The starting design is a 121-residue nanobody modelled against a DUF5071 domain-containing protein from Gammaproteobacteria. Its CDR3 pairs with a target strand and lies across the neighbouring helices. All structures and binding outcomes here are computed, not measured.

Target sequence: MEEAQTAAPQKAGICWIQEAQWPRLLDIAEDHDLLESTWEEWRAKTEEMIEVFATRQIFIDRVEVDVEELLAWCNEKGKPVNASSRAEYVTAKMMAQKALPSAD

Starting nanobody sequence: EVQLVESGGGLVQPGGSLRLSCAASGSIDRINAAAWYRQAPGKGRELVAGIDSDGDTNYADSVKGRFTISRDNAKNTLYLQMNSLRPEDTAVYYCAFFFRLSSTDVSLIYWGQGTLVTVSS

Predicted complex (target, then binder):
Amino acid sequence: MEEAQTAAPQKAGICWIQEAQWPRLLDIAEDHDLLESTWEEWRAKTEEMIEVFATRQIFIDRVEVDVEELLAWCNEKGKPVNASSRAEYVTAKMMAQKALPSAD
Amino acid sequence: EVQLVESGGGLVQPGGSLRLSCAASGSIDRINAAAWYRQAPGKGRELVAGIDSDGDTNYADSVKGRFTISRDNAKNTLYLQMNSLRPEDTAVYYCAFFFRLSSTDVSLIYWGQGTLVTVSS
Repeated sequence: MEEAQTAAPQKAGICWIQEAQWPRLLDIAEDHDLLESTWEEWRAKTEEMIEVFATRQIFIDRVEVDVEELLAWCNEKGKPVNASSRAEYVTAKMMAQKALPSAD
Repeated sequence: EVQLVESGGGLVQPGGSLRLSCAASGSIDRINAAAWYRQAPGKGRELVAGIDSDGDTNYADSVKGRFTISRDNAKNTLYLQMNSLRPEDTAVYYCAFFFRLSSTDVSLIYWGQGTLVTVSS
């Protein structure tokens, strides 16, 4: 059967930074001007976004990221730390997760 | 909306080869990575091979040297060349594409429906 498979995203991940590391992220990120100045502001906005996406059946996991590991990964790839590279890093971590659930 | 079409599964004898394909359609110019997973009966889904946007690959230890992942970016098609197949490779194989959502740092996962590979005499 070669009917096109319906592929709807049911899972997603976002780069989740612990409060203690927020100042370090702002220090290394090239997009620091686009990031919230406090972790609490970022957390609140991000959790609201997660809830909005859940109403659209897109379930965003909080993928914990160590800021120094992120920086090292970006340096090895020759990339600045920004939203694009954070999404790429989150992708790498999600891909390595053993128990990714089925899309159905 | 993204649609995935998997093909290439089937029955093959031990030592044989198969090539799986997974074609993605829709607006997919934001692909961060693609991967093949497999799930044997009664087991969890496991990563077989992945390829990221830079072309860097990784493989499960159980398939290194036997399987090769590749991607044709012009056709948005993911391939898995499976050589020296063993009965332990019997599973439903799933492709997965990882997309960046707009300009955010969110990564979305799109799954295929799966294709059965049976390695048996």

Numbering is sequential along each chain, without an antibody scheme. Binder Ser107 and Ile109 form backbone hydrogen bonds with target Gly13 and Lys11. Binder Asn32, Ala33, Ala35 and Phe98 cover the target helix bearing Thr91 and Met95, while Asp52, Asp54 and Asp56 in CDR2 form salt bridges with target Lys77.

The first design combines N32K, R100W and S103V. Binder Asn32 hydrogen-bonds to target Thr91, Arg100 rests against target Ala83, Ser84 and Ala87, and Ser103 grazes Ala83. The design is predicted to bind far worse than the start. Trp100 reaches target Ala87, Glu88 and Thr91, but Lys32 and Val103 find no stable partner. Weakened coverage of target Met95 may contribute.

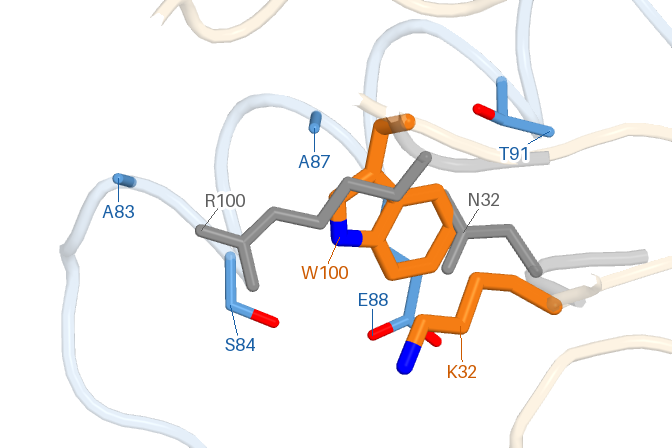
R100W and N32K near target Ala87, Glu88 and Thr91, with old side chains gray, new ones orange and target residues blue. The close-ups each come from a single predicted structure, whose polar contacts are dashed; the discussion ignores those that don't recur across predictions.

The starting design next receives A33L, T104S and I109L. Binder Ala33 touches target Met95, Thr104 skims target Ala83 and Ala87, and Ile109 lies against target Lys11 and Met94. Predicted binding is much worse. Leu109 keeps the strand pairing but leaves Met94, and Ser104 holds no contact. Leu33 extends to target Thr91 and may crowd the helix.

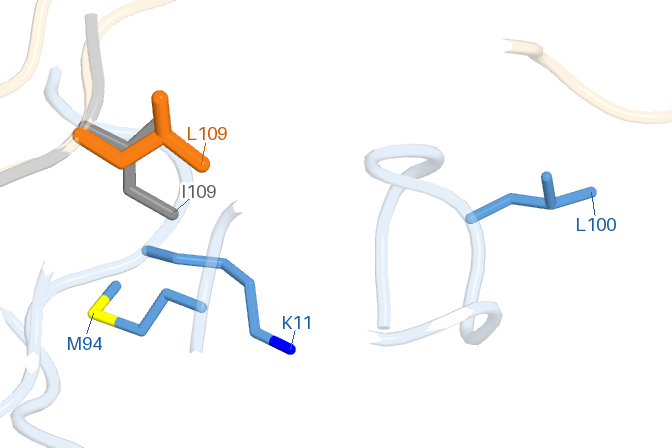
I109L with target Lys11, Met94 and Leu100.

L101F, D105W and I109H alter binder residues that touch target Phe53, Arg86 (through a salt bridge) and Met94, respectively. This combination is also predicted to bind far worse. Phe101 and His109 retain their partners, while Trp105 trades the salt bridge for contacts including target Trp22, Leu35 and Trp42. Its bulk may strain the loop, although the contacts give no clear explanation.

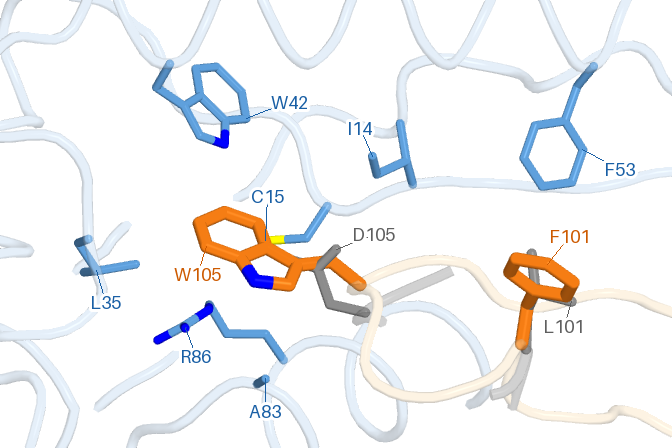
D105W and L101F with target Leu35, Trp42, Phe53 and Arg86.

N58E changes a binder residue at the edge of target Met95, and R100E replaces the arginine against target Ala83, Ser84 and Ala87. Predicted binding is about the same, and the start remains the best design so far. Glu58 stays peripheral. Glu100 hydrogen-bonds to target Ser84 but approaches the like-charged Glu88, effects that may cancel.

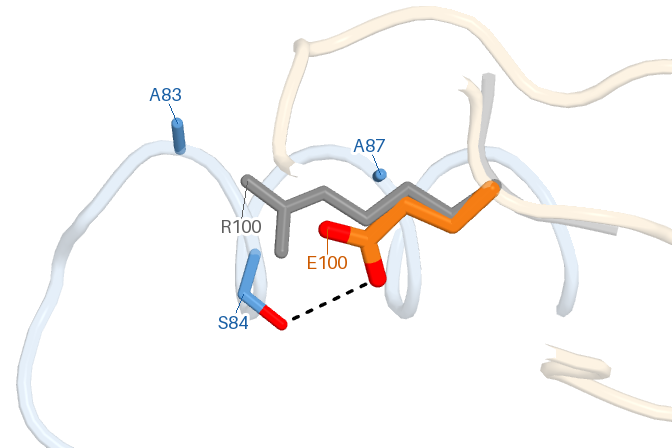
R100E beside target Ala83, Ser84 and Ala87.

F98N replaces the binder ring covering target Thr91 and Met95, while S103D changes a serine with little target contact. The model predicts far worse binding. Asn98 hydrogen-bonds to Thr91 but leaves Met95, and Asp103 has no partner. The nanobody shifts and its Asn32 disengages, suggesting that a small polar group cannot replace the ring's hydrophobic surface.

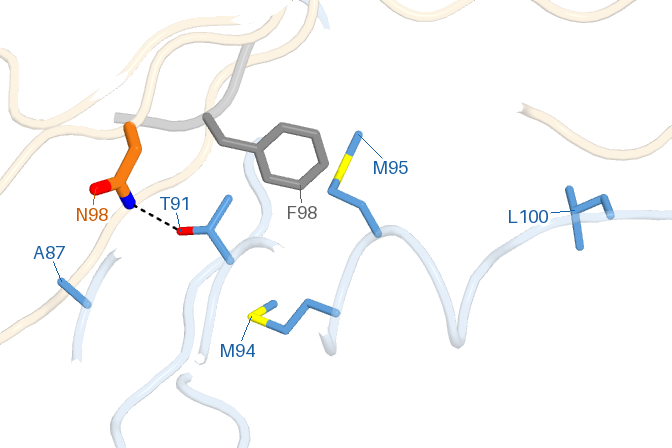
F98N facing target Thr91, Met94 and Met95.

A33I and Y110R replace the binder alanine beside target Met95 and the tyrosine along target Ala7 to Pro9. The pair is predicted to bind much worse. Arg110 hydrogen-bonds to target Gln10, and Ile33 meets target Thr91 instead of Met95. Binder Asn32 and Ala35 lose helix contacts, consistent with limited room at position 33.

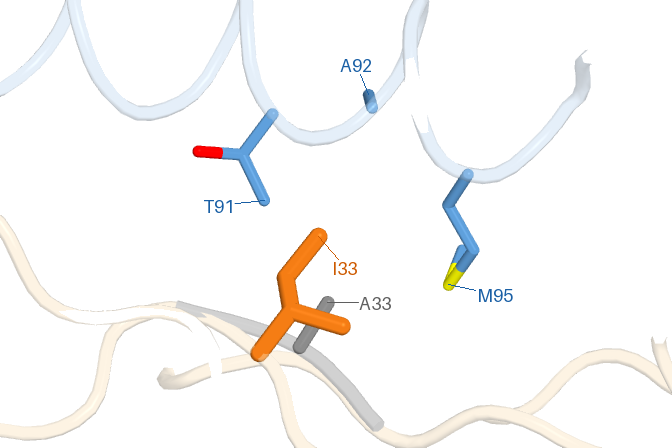
A33I near target Thr91, Ala92 and Met95.

Another design carries D54Q, F98L and I109E. Binder Asp54 pairs with target Lys77 and Lys79, Phe98 covers target Thr91 and Met95, and Ile109 touches target Lys11 and Met94. Binding is predicted to be far worse. Gln54 cannot form the salt bridges, Leu98 offers the helix a smaller surface, and Glu109 keeps the strand pairing but leaves Met94. The individual costs cannot be separated.

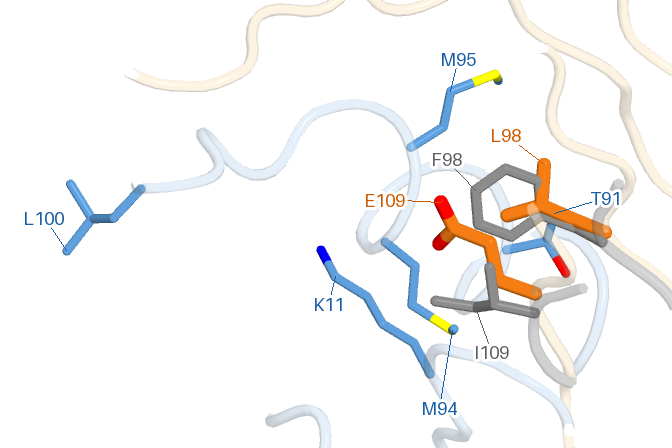
I109E and F98L with target Lys11, Thr91, Met94 and Met95.

N32Q, S53H and D54F replace binder residues bonded to target Thr91, Glu88 and the Lys77/Lys79 pair, respectively. The resulting design is predicted to bind worse. Gln32 preserves the Thr91 hydrogen bond, but His53 only brushes Glu88. Phe54 lies against target Trp73 and both lysines, which may not compensate for the lost charge pairing.

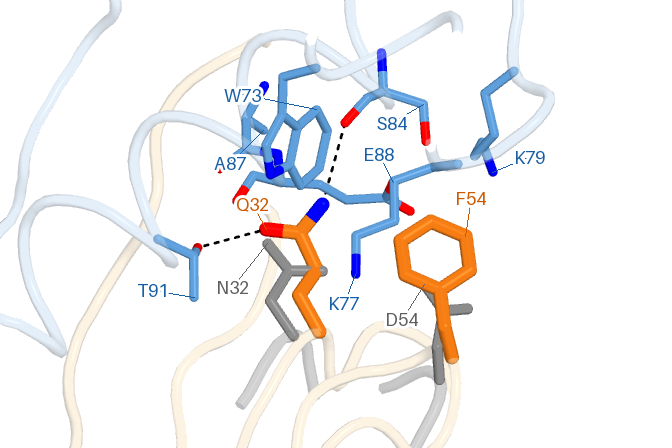
N32Q and D54F with target Trp73, Lys77, Lys79, Glu88 and Thr91.

N32R changes the binder asparagine against target Glu88 and Thr91, and G50A adds a methyl group at the margin of target Met95. Much worse binding is predicted. Ala50 remains marginal, and Arg32, like lysine earlier, makes no lasting contact. A long cationic side chain appears to fit poorly here despite the nearby glutamate.

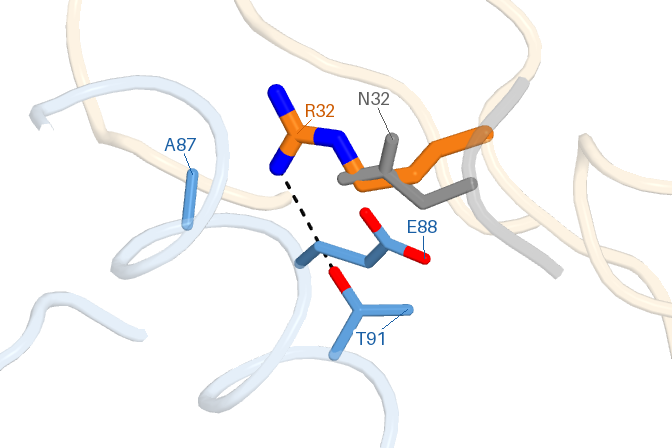
N32R near target Ala87, Glu88 and Thr91.

D52Y replaces a binder aspartate paired with target Lys77, while L108V shortens a leucine loosely adjoining target Ala12 and Ile58. Predicted binding is essentially unchanged, so neither mutation is retained. Tyr52 meets target Ala92 and Met95, and Val108 settles against Ala12. These nonpolar contacts may offset the lost salt bridge.

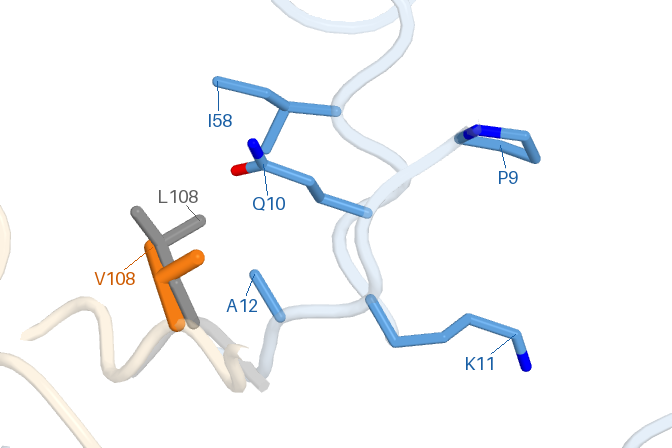
L108V with target Lys11, Ala12 and Ile58.

S53A and S107K remove binder hydroxyls that hydrogen-bond to target Glu88 and Thr91, respectively. This design is predicted to bind worse than the start. Ala53 loses contact, whereas Lys107 keeps its bonds to target Gly13 and Thr91 and reaches Ala87 and Met94. Placing a charge among these nonpolar residues may be costly, and binder Asn32 also loses its hydrogen bond.

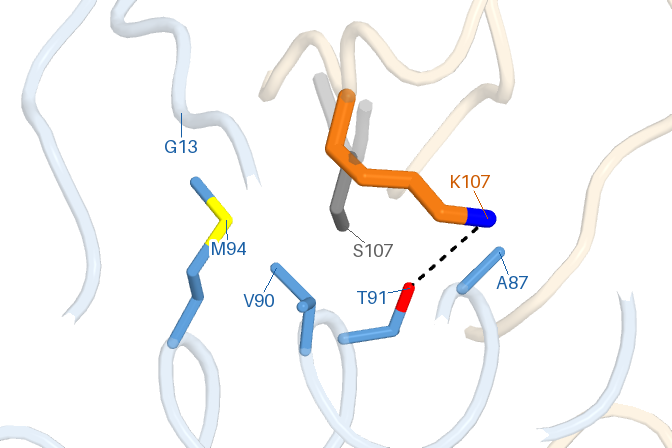
S107K with target Gly13, Ala87, Thr91 and Met94.

F98T, D105F and L108W change the binder ring over target Met95, the aspartate paired with target Arg86, and the leucine near target Ala12. The prediction is for far worse binding. The complex cannot be modelled reliably, so new contacts cannot be assigned. Loss of Phe98 is one plausible cause.

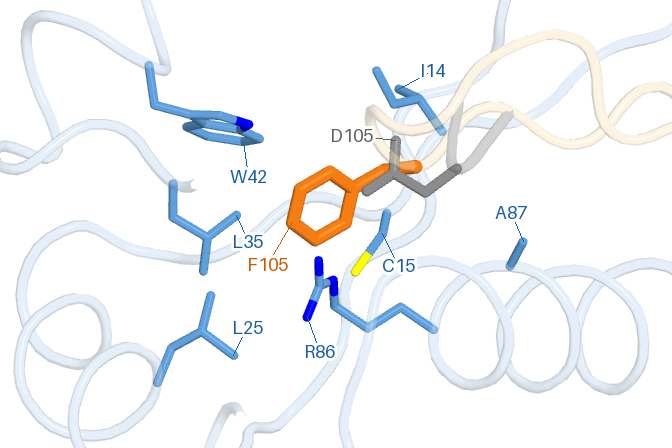
D105F with target Ile14, Trp42 and Arg86.

D52T and F98V replace the binder residues facing target Lys77 and the Thr91/Met95 surface. Again, the design is predicted to bind far worse, and no dependable arrangement emerges. Since Asp52 was replaced earlier without a net penalty, Phe98 is the likelier source, although neither mutation is tested alone.

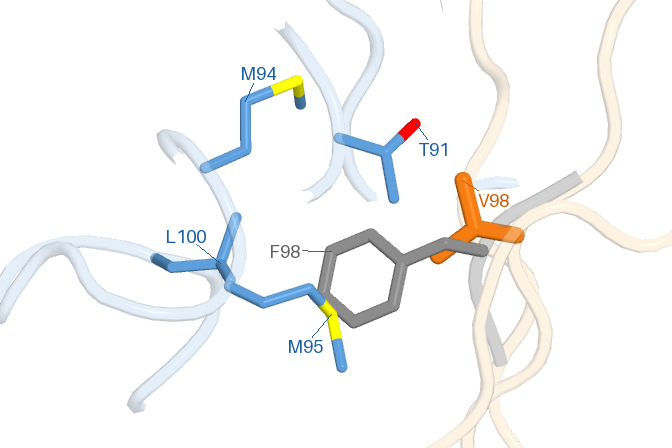
F98V with target Thr91, Met94 and Met95.

T104F, D105K and Y110W alter binder residues that skim target Ala83, pair with target Arg86 and line target Ala7 to Pro9, respectively. Predicted binding is worse. Phe104 gains target Met49 and Phe53, but Lys105 loses the salt bridge and Trp110 retains only Ala7. Binder Asn32 and Ala33 also give up helix contacts, which may outweigh the gain.

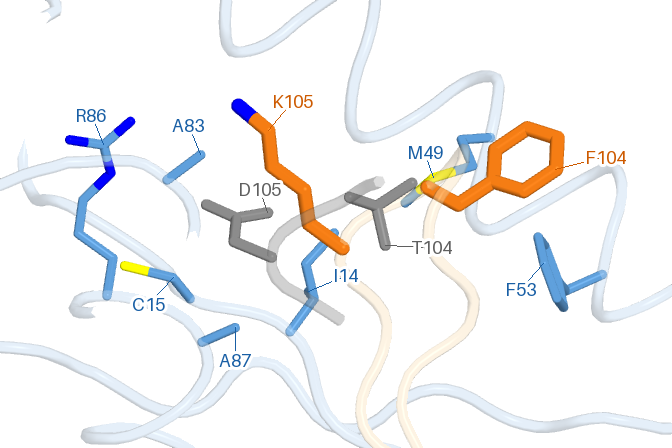
D105K and T104F with target Met49, Phe53 and Arg86.

S107V and L108F change adjacent binder residues. Ser107 hydrogen-bonds to target Gly13 and Thr91, while Leu108 lies loosely near target Ala12 and Ile58. The pair is predicted to bind better and becomes the best design so far. Val107 loses the Thr91 bond, keeps the backbone bond to Gly13, and meets target Ala87 and Met94. Phe108 fits against target Ala12, Phe53 and Ile58. Together they probably bury more hydrophobic surface on both sides of the paired strand.

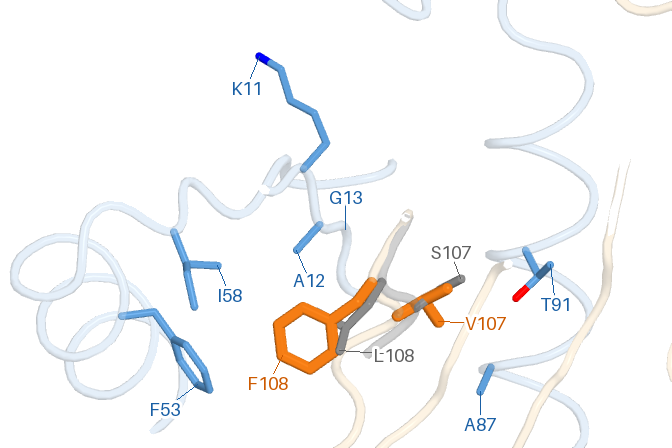
S107V and L108F with target Ala12, Gly13, Phe53, Ile58 and Ala87.

L101D and D105G are added to that design, in which binder Leu101 no longer has a stable partner and Asp105 lies against target Ile14. Predicted binding improves, and both mutations are carried forward. Asp101 makes no lasting contact, Gly105 only grazes target Gly13 and Ile14, and binder Thr104 gains target Met49. The contacts explain little, but glycine may ease the turn or remove a charge from nonpolar surroundings.

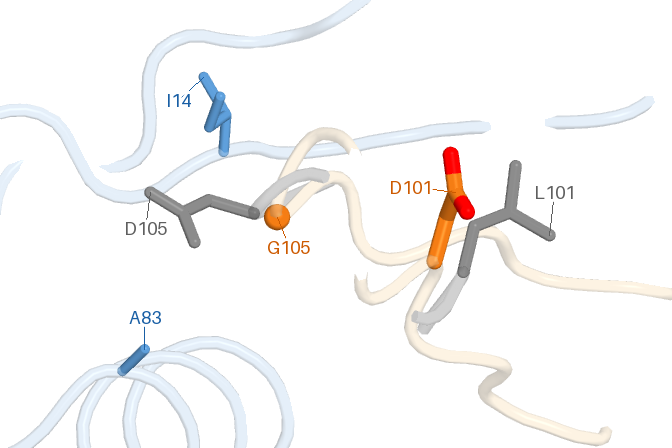
D105G and L101D near target Ile14 and Ala83.

R30H, R100E and I109E are then made on the best design so far. Binder Arg30 has no stable contact, Arg100 touches target Ser84 and Ala87, and Ile109 pairs with target Lys11 and touches Met94. The design is predicted to bind better, and all three mutations are kept. His30 stays unengaged and Glu100 retains Ala87. Glu109 preserves the strand pairing and forms a salt bridge with target Lys98, which binder Tyr37 and Trp111 now also touch. This bridge, absent from the earlier I109E design, may contribute, but its effect is not isolated.

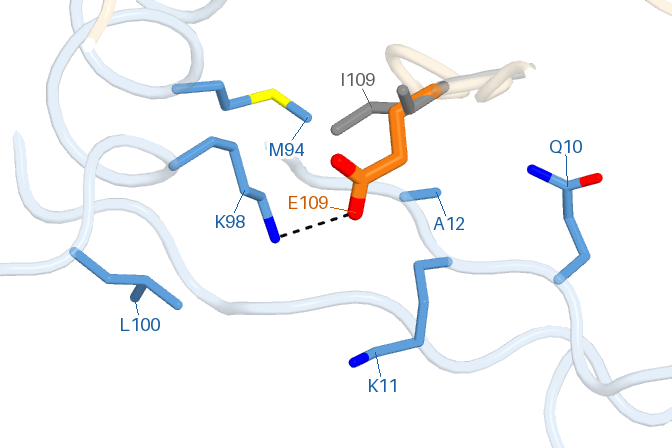
I109E with target Gln10, Lys11, Met94 and Lys98.

This design is the best overall. It carries R30H, R100E, L101D, D105G, S107V, L108F and I109E, has a confidently modelled interface, and is predicted to bind far better than the start.

Final nanobody sequence: EVQLVESGGGLVQPGGSLRLSCAASGSIDHINAAAWYRQAPGKGRELVAGIDSDGDTNYADSVKGRFTISRDNAKNTLYLQMNSLRPEDTAVYYCAFFFEDSSTGVVFEYWGQGTLVTVSS

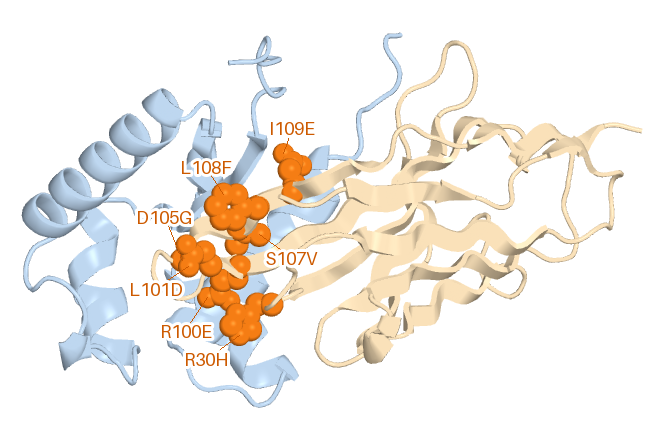
The final complex, with the target pale blue, the binder pale orange and side chains that differ from the start as orange spheres.

For this target, the predictions favor backbone pairing of binder positions 107 and 109 with target Gly13 and Lys11, flanked by hydrophobic side chains. Valine at 107 suits target Ala87 and Met94, and phenylalanine at 108 suits target Ala12, Phe53 and Ile58. Binder Phe98 appears central to covering target Thr91, Met94 and Met95, supported by Asn32 and a small residue at 33. Acidic side chains at binder 54 and 56 complement target Lys77, and glutamate at 109 fits when it can reach target Lys98. Glycine is accommodated at 105.

The predictions disfavor smaller residues at binder 98, long cations at 32, bulk at 33 or 105, and neutral replacements at 54. Because every design combines mutations, these preferences are inferences from the combinations tested.